# Mutational analysis of a minibinder against the flagellar protein FlgN

A binder to this site on FlgN, a flagellar protein from Pseudomonadota, must reconcile two kinds of chemistry. The largely helical surface is rich in leucine, alanine and valine, but arginine and glutamate lie among them, and covering the nonpolar groups risks stripping water from the charged ones.

The target sequence is: MPLDDTLSSIEAQLQDMQAALLSSDPQTLERTAAQLRQAATTLVQALGPGVPQGAAERVQAIARRLSLVRDQLARVLALTERQAASLLPPAQGVTYGPSIASPGARIYRAPG

The starting minibinder, 94 residues long, is: MSKIEKKKKAAIKLAKKLKKKVKKLKKKGIDLSEYGVSEKEIEDLLRALKNVKPGESFLFEIILTFIVALAINLIIFFDPEEIKELAEIMKKLN

This is the structural model for those sequences.
């Protein structure tokens, strides 16, 4: 699969994943997560022989979006309580800014 | 070994490779916060992965996807031989 198609595929799957996270439908989230993993695997395979210089910026942009998805996935894991307590970022789950709520994880002086 | 246990083993292997790479990058002075990655996050992920039960398919799918996302966040730091190995492990997660 050409690299441009692979990049477009994972970008589309990222959008679908974010939408699935908002839907609260576990079956949709499971399916979309599996599709994202498939697209990510294809991307890693496409990057093995070499990364064209023009693609490096697009790959990094995808990586930044994946960091945001990881924050959302951590929130989903927190809802199961059993595993998520160890994976949950600082308790600023309603904040959509950077992936951290404050320097040092819990130092933010929010009113509570 | 069930298919889920094979995926769990592959996921643990992937997470350990990511943790090892993160440690090396930190020793080189690379700021991994720019990539949204921390060693603690990977350690917590490994713990969650080892504790997931075979019947918890939803939770397991989310953990697998989290690990794969981390792999992409770090992919630019792996050399070609490492990328080939990552790809082979990631195929087992699908």
């Amino acid at each position: 699969m050409p690299l441009d198609d692979t990049l477009s595929s994972i970008e589309a799957q990222l959008q679908d994943m974010q939408a699935a996270l908002l839907s609260s439908d576990p079956q949709t989230l499971e399916r979309t997560a599996a599709q994202l993993r498939q697209a990510a695997t294809t991307l890693v395979q496409a990057l093995g022989p070499g990364v064209p210089q023009g693609a490096a910026e697009r790959v990094q942009a995808i990586a930044r979006r994946l960091s945001l998805v990881r924050d959302q996935l951590a929130r989903v894991l927190a809802l199961t309580e059993r595993q998520a307590a160890s994976l949950l970022p600082p308790a600023q789950g309603v904040t959509y800014g950077p992936s951290i709520a404050s320097p040092g994880a819990r130092i933010y002086r929010a009113p509570g | 070994m069930s298919k889920i246990e094979k995926k769990k083993k592959a996921a643990i292997k992937l997470a350990k490779k990511l943790k090892k790479k993160v440690k090396k990058l930190k020793k080189k002075g690379i700021d991994l916060s720019e990539y949204g990655v921390s060693e603690k996050e990977i350690e917590d992920l490994l713990r969650a992965l080892k504790n997931v039960k075979p019947g918890e398919s939803f939770l397991f799918e989310i953990i697998l996807t989290f690990i794969v996302a981390l792999a992409i966040n770090l992919i630019i730091f792996f050399d070609p031989e490492e990328i080939k190995e990552l790809a082979e492990i990631m195929k087992k997660l699908n």

All structures and binding effects described here come from computation, and only experiments could confirm them. Each variant is compared with the baseline, the best design up to that point, and all mutations are in the binder.

## T65E

With T65E, predicted affinity falls sharply. Thr65, in the binder's third helix, rests against target Ala33 and Leu73 and hydrogen-bonds to Arg37. Glutamate forms a salt bridge with that arginine but gives up the nonpolar contacts, and the binder moves, losing hydrogen bonds to target Glu30 and Arg70. The ion pair probably cannot repay the cost of placing a longer, charged side chain in a partly hydrophobic niche.

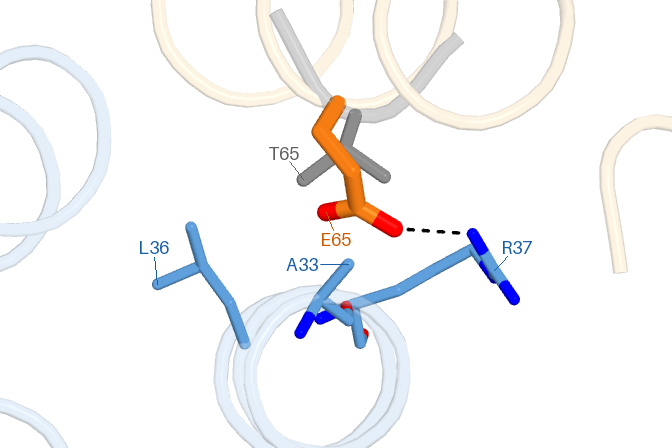
T65E beside target Ala33, Leu36 and Arg37, with the old binder superimposed on the new pose; the old side chain is gray, the new one orange and target residues blue. Each close-up shows one of several predicted models, with close polar atoms joined by dashes; the text counts only contacts that most of the models share.

## I62R+L64Q

The I62R+L64Q variant is predicted to bind worse. In helix 3, Ile62 meets target Leu29, Leu73 and Leu77; arginine keeps only Leu77 and pairs with target Glu81. Binder Gln64 lies against target Arg37 as leucine did. Reduced hydrophobic coverage at position 62 is a plausible cause, although the mutations are not tested separately.

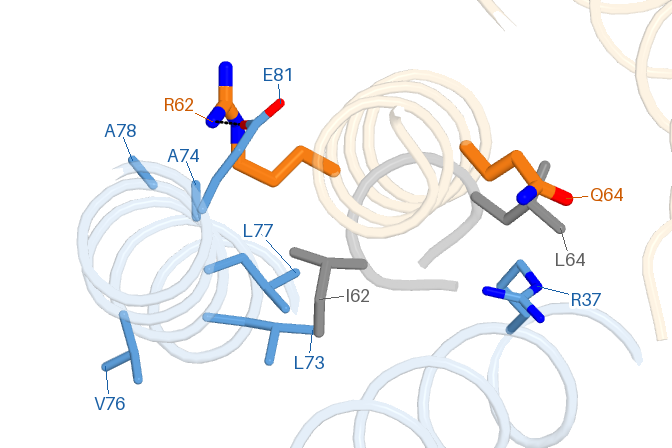
I62R+L64Q with target Arg37, Leu73, Leu77 and Glu81.

## F58L+L59K

Together, F58L+L59K come out far behind in the prediction. In the baseline, these residues near the start of helix 3 cover a largely nonpolar patch: Phe58 contacts target Pro26, Leu29, Glu30 and Val76, and Leu59 contacts target Leu77 and Thr80. The variant cannot be placed reliably on FlgN, so its contacts offer no explanation.

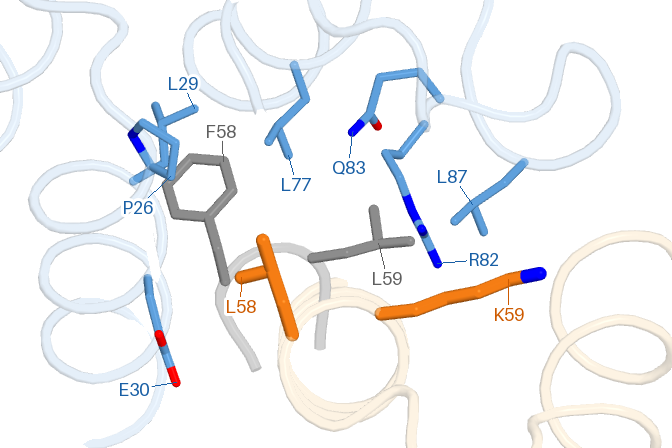
F58L+L59K with target Pro26, Leu29, Glu30 and Leu77.

## N73E

N73E is predicted to stabilize the complex greatly. Asn73, in helix 3, hydrogen-bonds to target Arg70 and the backbone of Ala63. Glutamate instead forms a salt bridge with Arg70 and lies along target Ala63, Leu66 and Ser67, while the binder's fourth helix gains contacts with target Val44 and Gln45. The extra methylene may let the side chain follow the target helix while bringing a complementary charge to the arginine. This variant becomes the baseline.

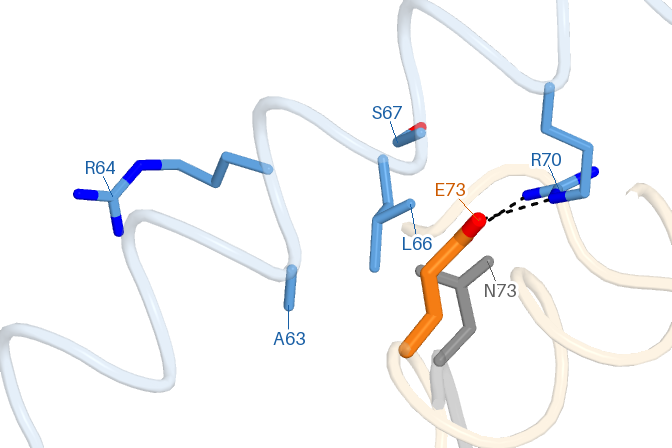
N73E with target Ala63, Leu66, Ser67 and Arg70.

## I63T

Predicted affinity is essentially unchanged by I63T. Ile63 of helix 3 touches target Leu77, whereas the smaller, more polar threonine finds no lasting partner, and some neighboring packing is lost. These contacts appear dispensable, but without a gain the baseline keeps isoleucine.

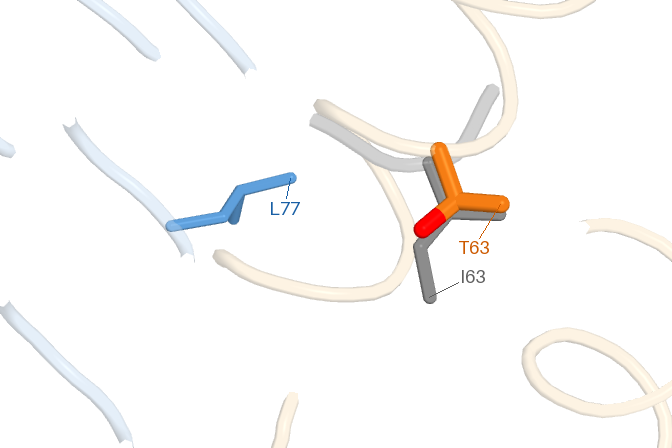
I63T with target Leu77.

## F58Y

F58Y lowers predicted affinity. The ring still meets target Pro26 and Leu29 but no longer reaches Val76, and the salt bridge between binder Glu41 and target Arg70 disappears. The added hydroxyl may be poorly accommodated on this nonpolar patch.

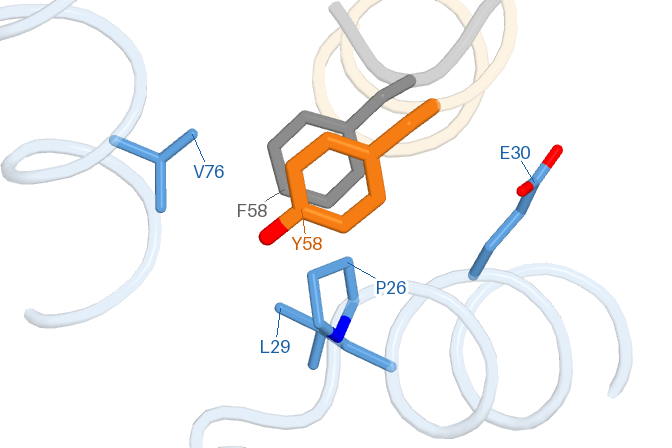
F58Y with target Pro26, Leu29, Glu30 and Val76.

## E73D+N94R

The E73D+N94R variant is predicted to bind much worse. Aspartate shortens the side chain that pairs with target Arg70, while arginine replaces the binder's terminal Asn94, which touches target Gln38 and hydrogen-bonds to Thr41. No dependable binding arrangement emerges. Insufficient reach at position 73, added bulk and charge at position 94, or both could be responsible.

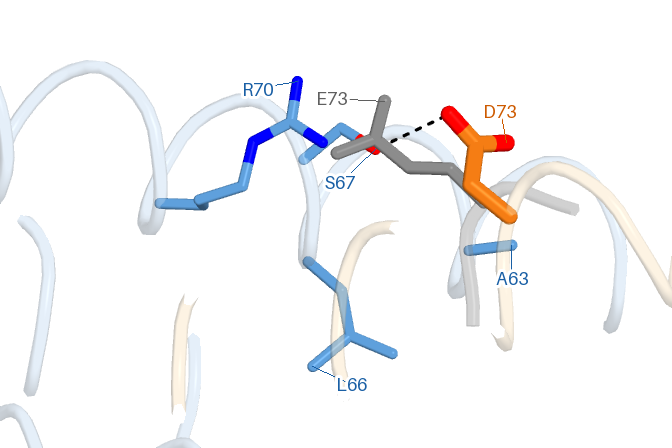
E73D with target Ala63, Leu66, Ser67 and Arg70.

## F58N

Predicted affinity falls steeply with F58N. Asparagine contacts target Glu30, including through a backbone hydrogen bond, but abandons Pro26, Leu29 and Val76. Binder Leu59 also loses target Thr80. A small polar amide seems unable to replace the hydrophobic surface that the phenyl ring buries.

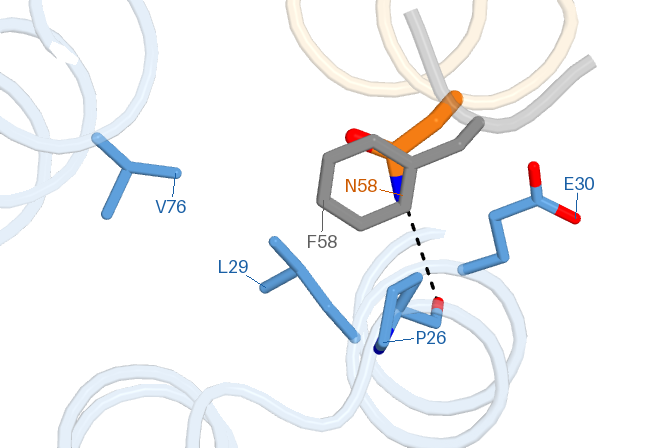
F58N with target Pro26, Leu29, Glu30 and Val76.

## Y35Q+F66Y

Y35Q+F66Y comes out ahead in the prediction. Tyr35, in a binder loop, only grazes target Ser67 and Arg70, whereas Gln35 makes a backbone hydrogen bond with Arg70. In helix 3, Tyr66 also hydrogen-bonds to this arginine and stays against target Ala74, though it gives up phenylalanine's contacts with Leu73 and Leu77.

The new hydrogen bonds may outweigh both the reduced packing and the loss of binder Glu41's salt bridge to target Arg70. Neither mutation can be credited alone, and both enter the baseline alongside N73E.

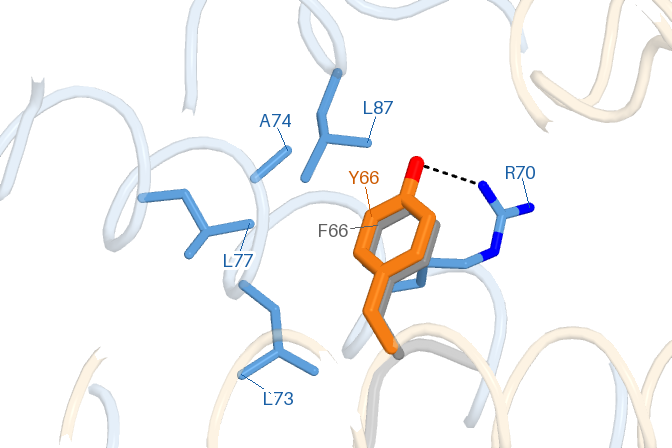
F66Y with target Arg70, Leu73, Ala74 and Leu77.

## I72V

I72V is level with the new baseline in the prediction. Valine at this helix 3 position retains target Ala40 and Leu66 but falls short of Leu43. A slightly smaller hydrophobic residue appears sufficient, though it brings no advantage and is not adopted.

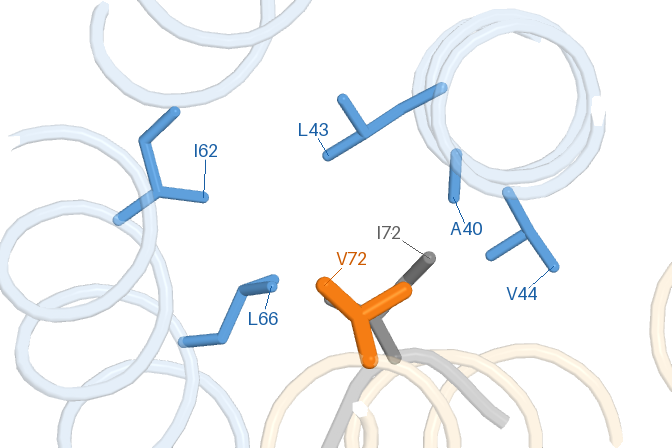
I72V with target Ala40, Leu43 and Leu66.

## L59K

On its own, L59K makes little difference to predicted affinity. Binder Leu59 now only brushes target Leu77 and Thr80, and lysine trades this for a salt bridge with target Glu81. The mutation is not kept. Its neutrality points to F58L as the likelier cause of the F58L+L59K result, although the baseline has since changed.

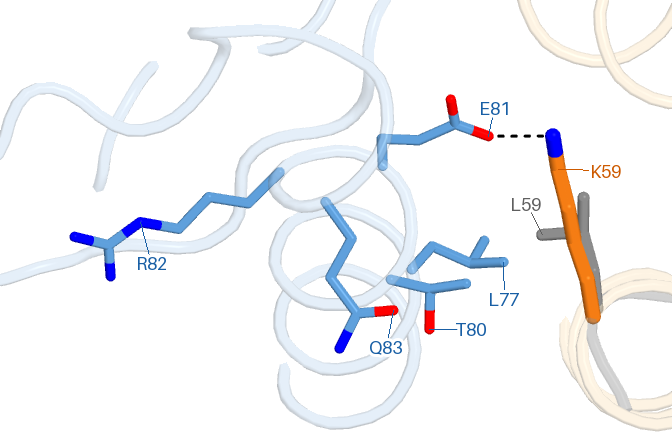
L59K with target Leu77, Thr80 and Glu81.

## E61L+N94H

E61L+N94H is predicted to destabilize the complex severely. Glu61 of helix 3 sits near the like charge of target Glu30, but holds target Arg37 through a salt bridge and a backbone hydrogen bond; binder Asn94 hydrogen-bonds to target Thr41. Neither replacement stays in contact with FlgN, and the binder settles differently, with its Leu64 also leaving target Arg37. The lost polar interactions probably help position the binder, but their separate contributions are unresolved.

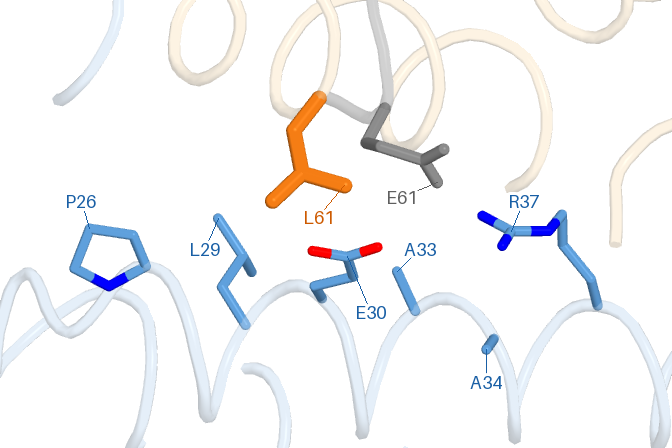
E61L with target Glu30, Ala33, Ala34 and Arg37.

## A87G

The A87G variant is predicted to bind about as well as the baseline. Ala87, in helix 4, sits against target Val44 and Gln45, which glycine only skims. The methyl group seems to contribute little on balance, and the baseline is unchanged.

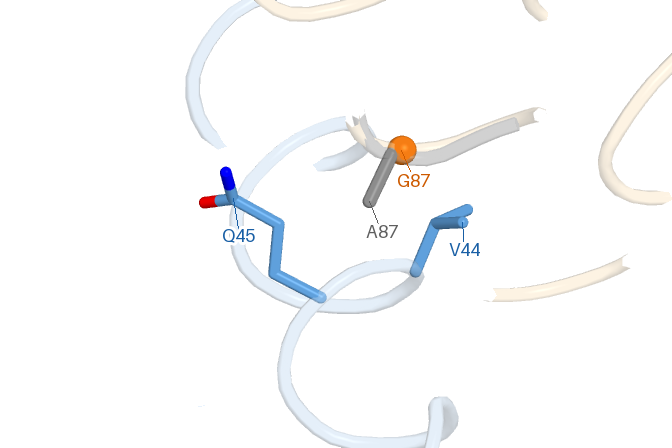
A87G with target Val44 and Gln45.

## F58I+Y66F

F58I+Y66F produces a large fall in predicted affinity. Binder Ile58 touches target Pro26 and Glu30 but misses Leu29 and Val76. Restoring binder Phe66 recovers target Leu73 and Leu77 at the expense of the hydrogen bond to Arg70. The result fits a preference for phenylalanine at position 58, although the reversion may share the cost.

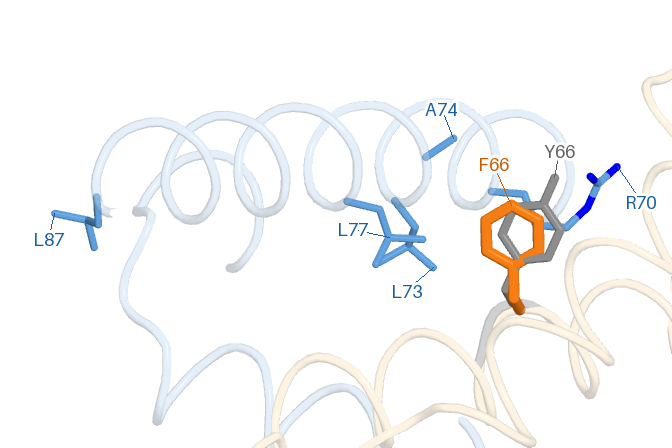
Y66F with target Arg70, Leu73, Ala74 and Leu77.

## E34D

The prediction hardly distinguishes E34D from the baseline. Neither acid at this binder loop position engages FlgN persistently, and the charge is conserved, which likely explains the indifference. Glutamate is retained.

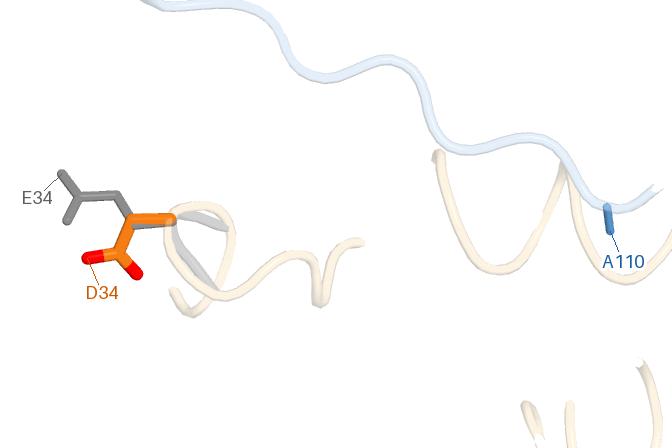
E34D with target Ala110.

## I75V

With I75V, predicted affinity holds roughly steady. Ile75 of helix 3 contacts target Val44 and Leu47, while valine keeps only Leu47. Helix 4 also covers target Val44 and may cushion the loss. The mutation is not carried forward.

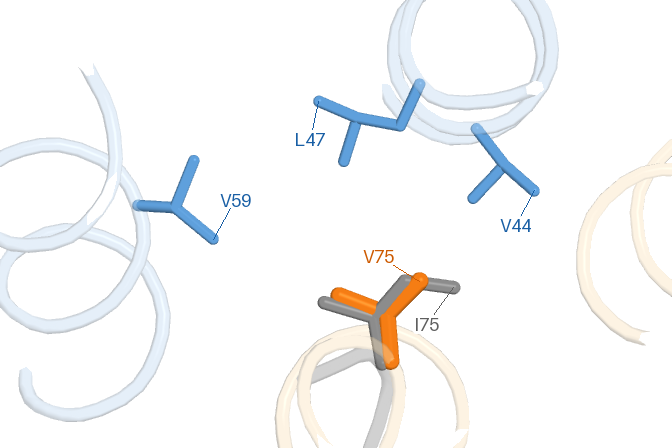
I75V with target Val44, Leu47 and Val59.

## Y35Q+F66Y+N73E and the requirements of the site

The best design overall carries Y35Q+F66Y+N73E. Its interface is modelled with confidence, and it is predicted to bind far better than the starting design.

Its sequence is: MSKIEKKKKAAIKLAKKLKKKVKKLKKKGIDLSEQGVSEKEIEDLLRALKNVKPGESFLFEIILTYIVALAIELIIFFDPEEIKELAEIMKKLN

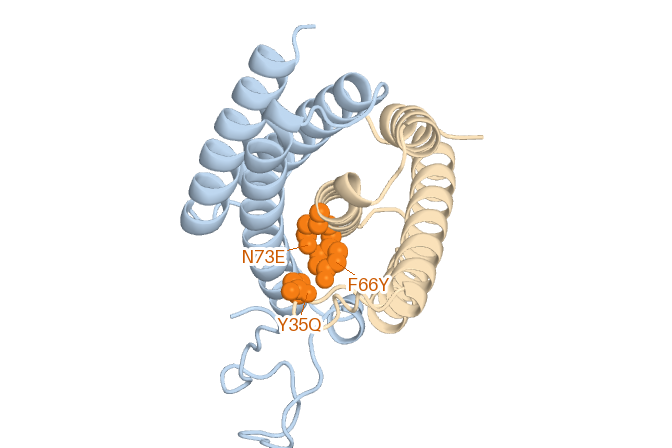
The whole final complex, with FlgN pale blue, the binder pale orange and the side chains changed by Y35Q+F66Y+N73E as orange spheres.

The predictions favor a binder whose third helix covers the hydrophobic surface of FlgN while supplying polar partners to its arginines. Around target Arg70, the clearest gain comes from glutamate at binder position 73, with further benefit from Gln35 and Tyr66 as a pair. Target Arg37 is served by the binder's acidic Glu61 and small, neutral Thr65. Phenylalanine is the preferred residue among those tried at position 58, where it spans target Pro26, Leu29 and Val76. Binder Ile62 covers the adjoining leucines, and Asn94 adds a hydrogen bond to target Thr41.

The predictions disfavor tyrosine or asparagine at binder position 58 and glutamate at 65. Paired mutations also caution, less directly, against aliphatic residues at 58, leucine at 61, arginine at 62, aspartate at 73 and replacement of Asn94. Positions 34, 59, 63, 72, 75 and 87 tolerate the single changes tried. A new salt bridge is not sufficient to raise predicted affinity here: the favored one adds packing along the target, whereas those that replace existing packing bring no gain.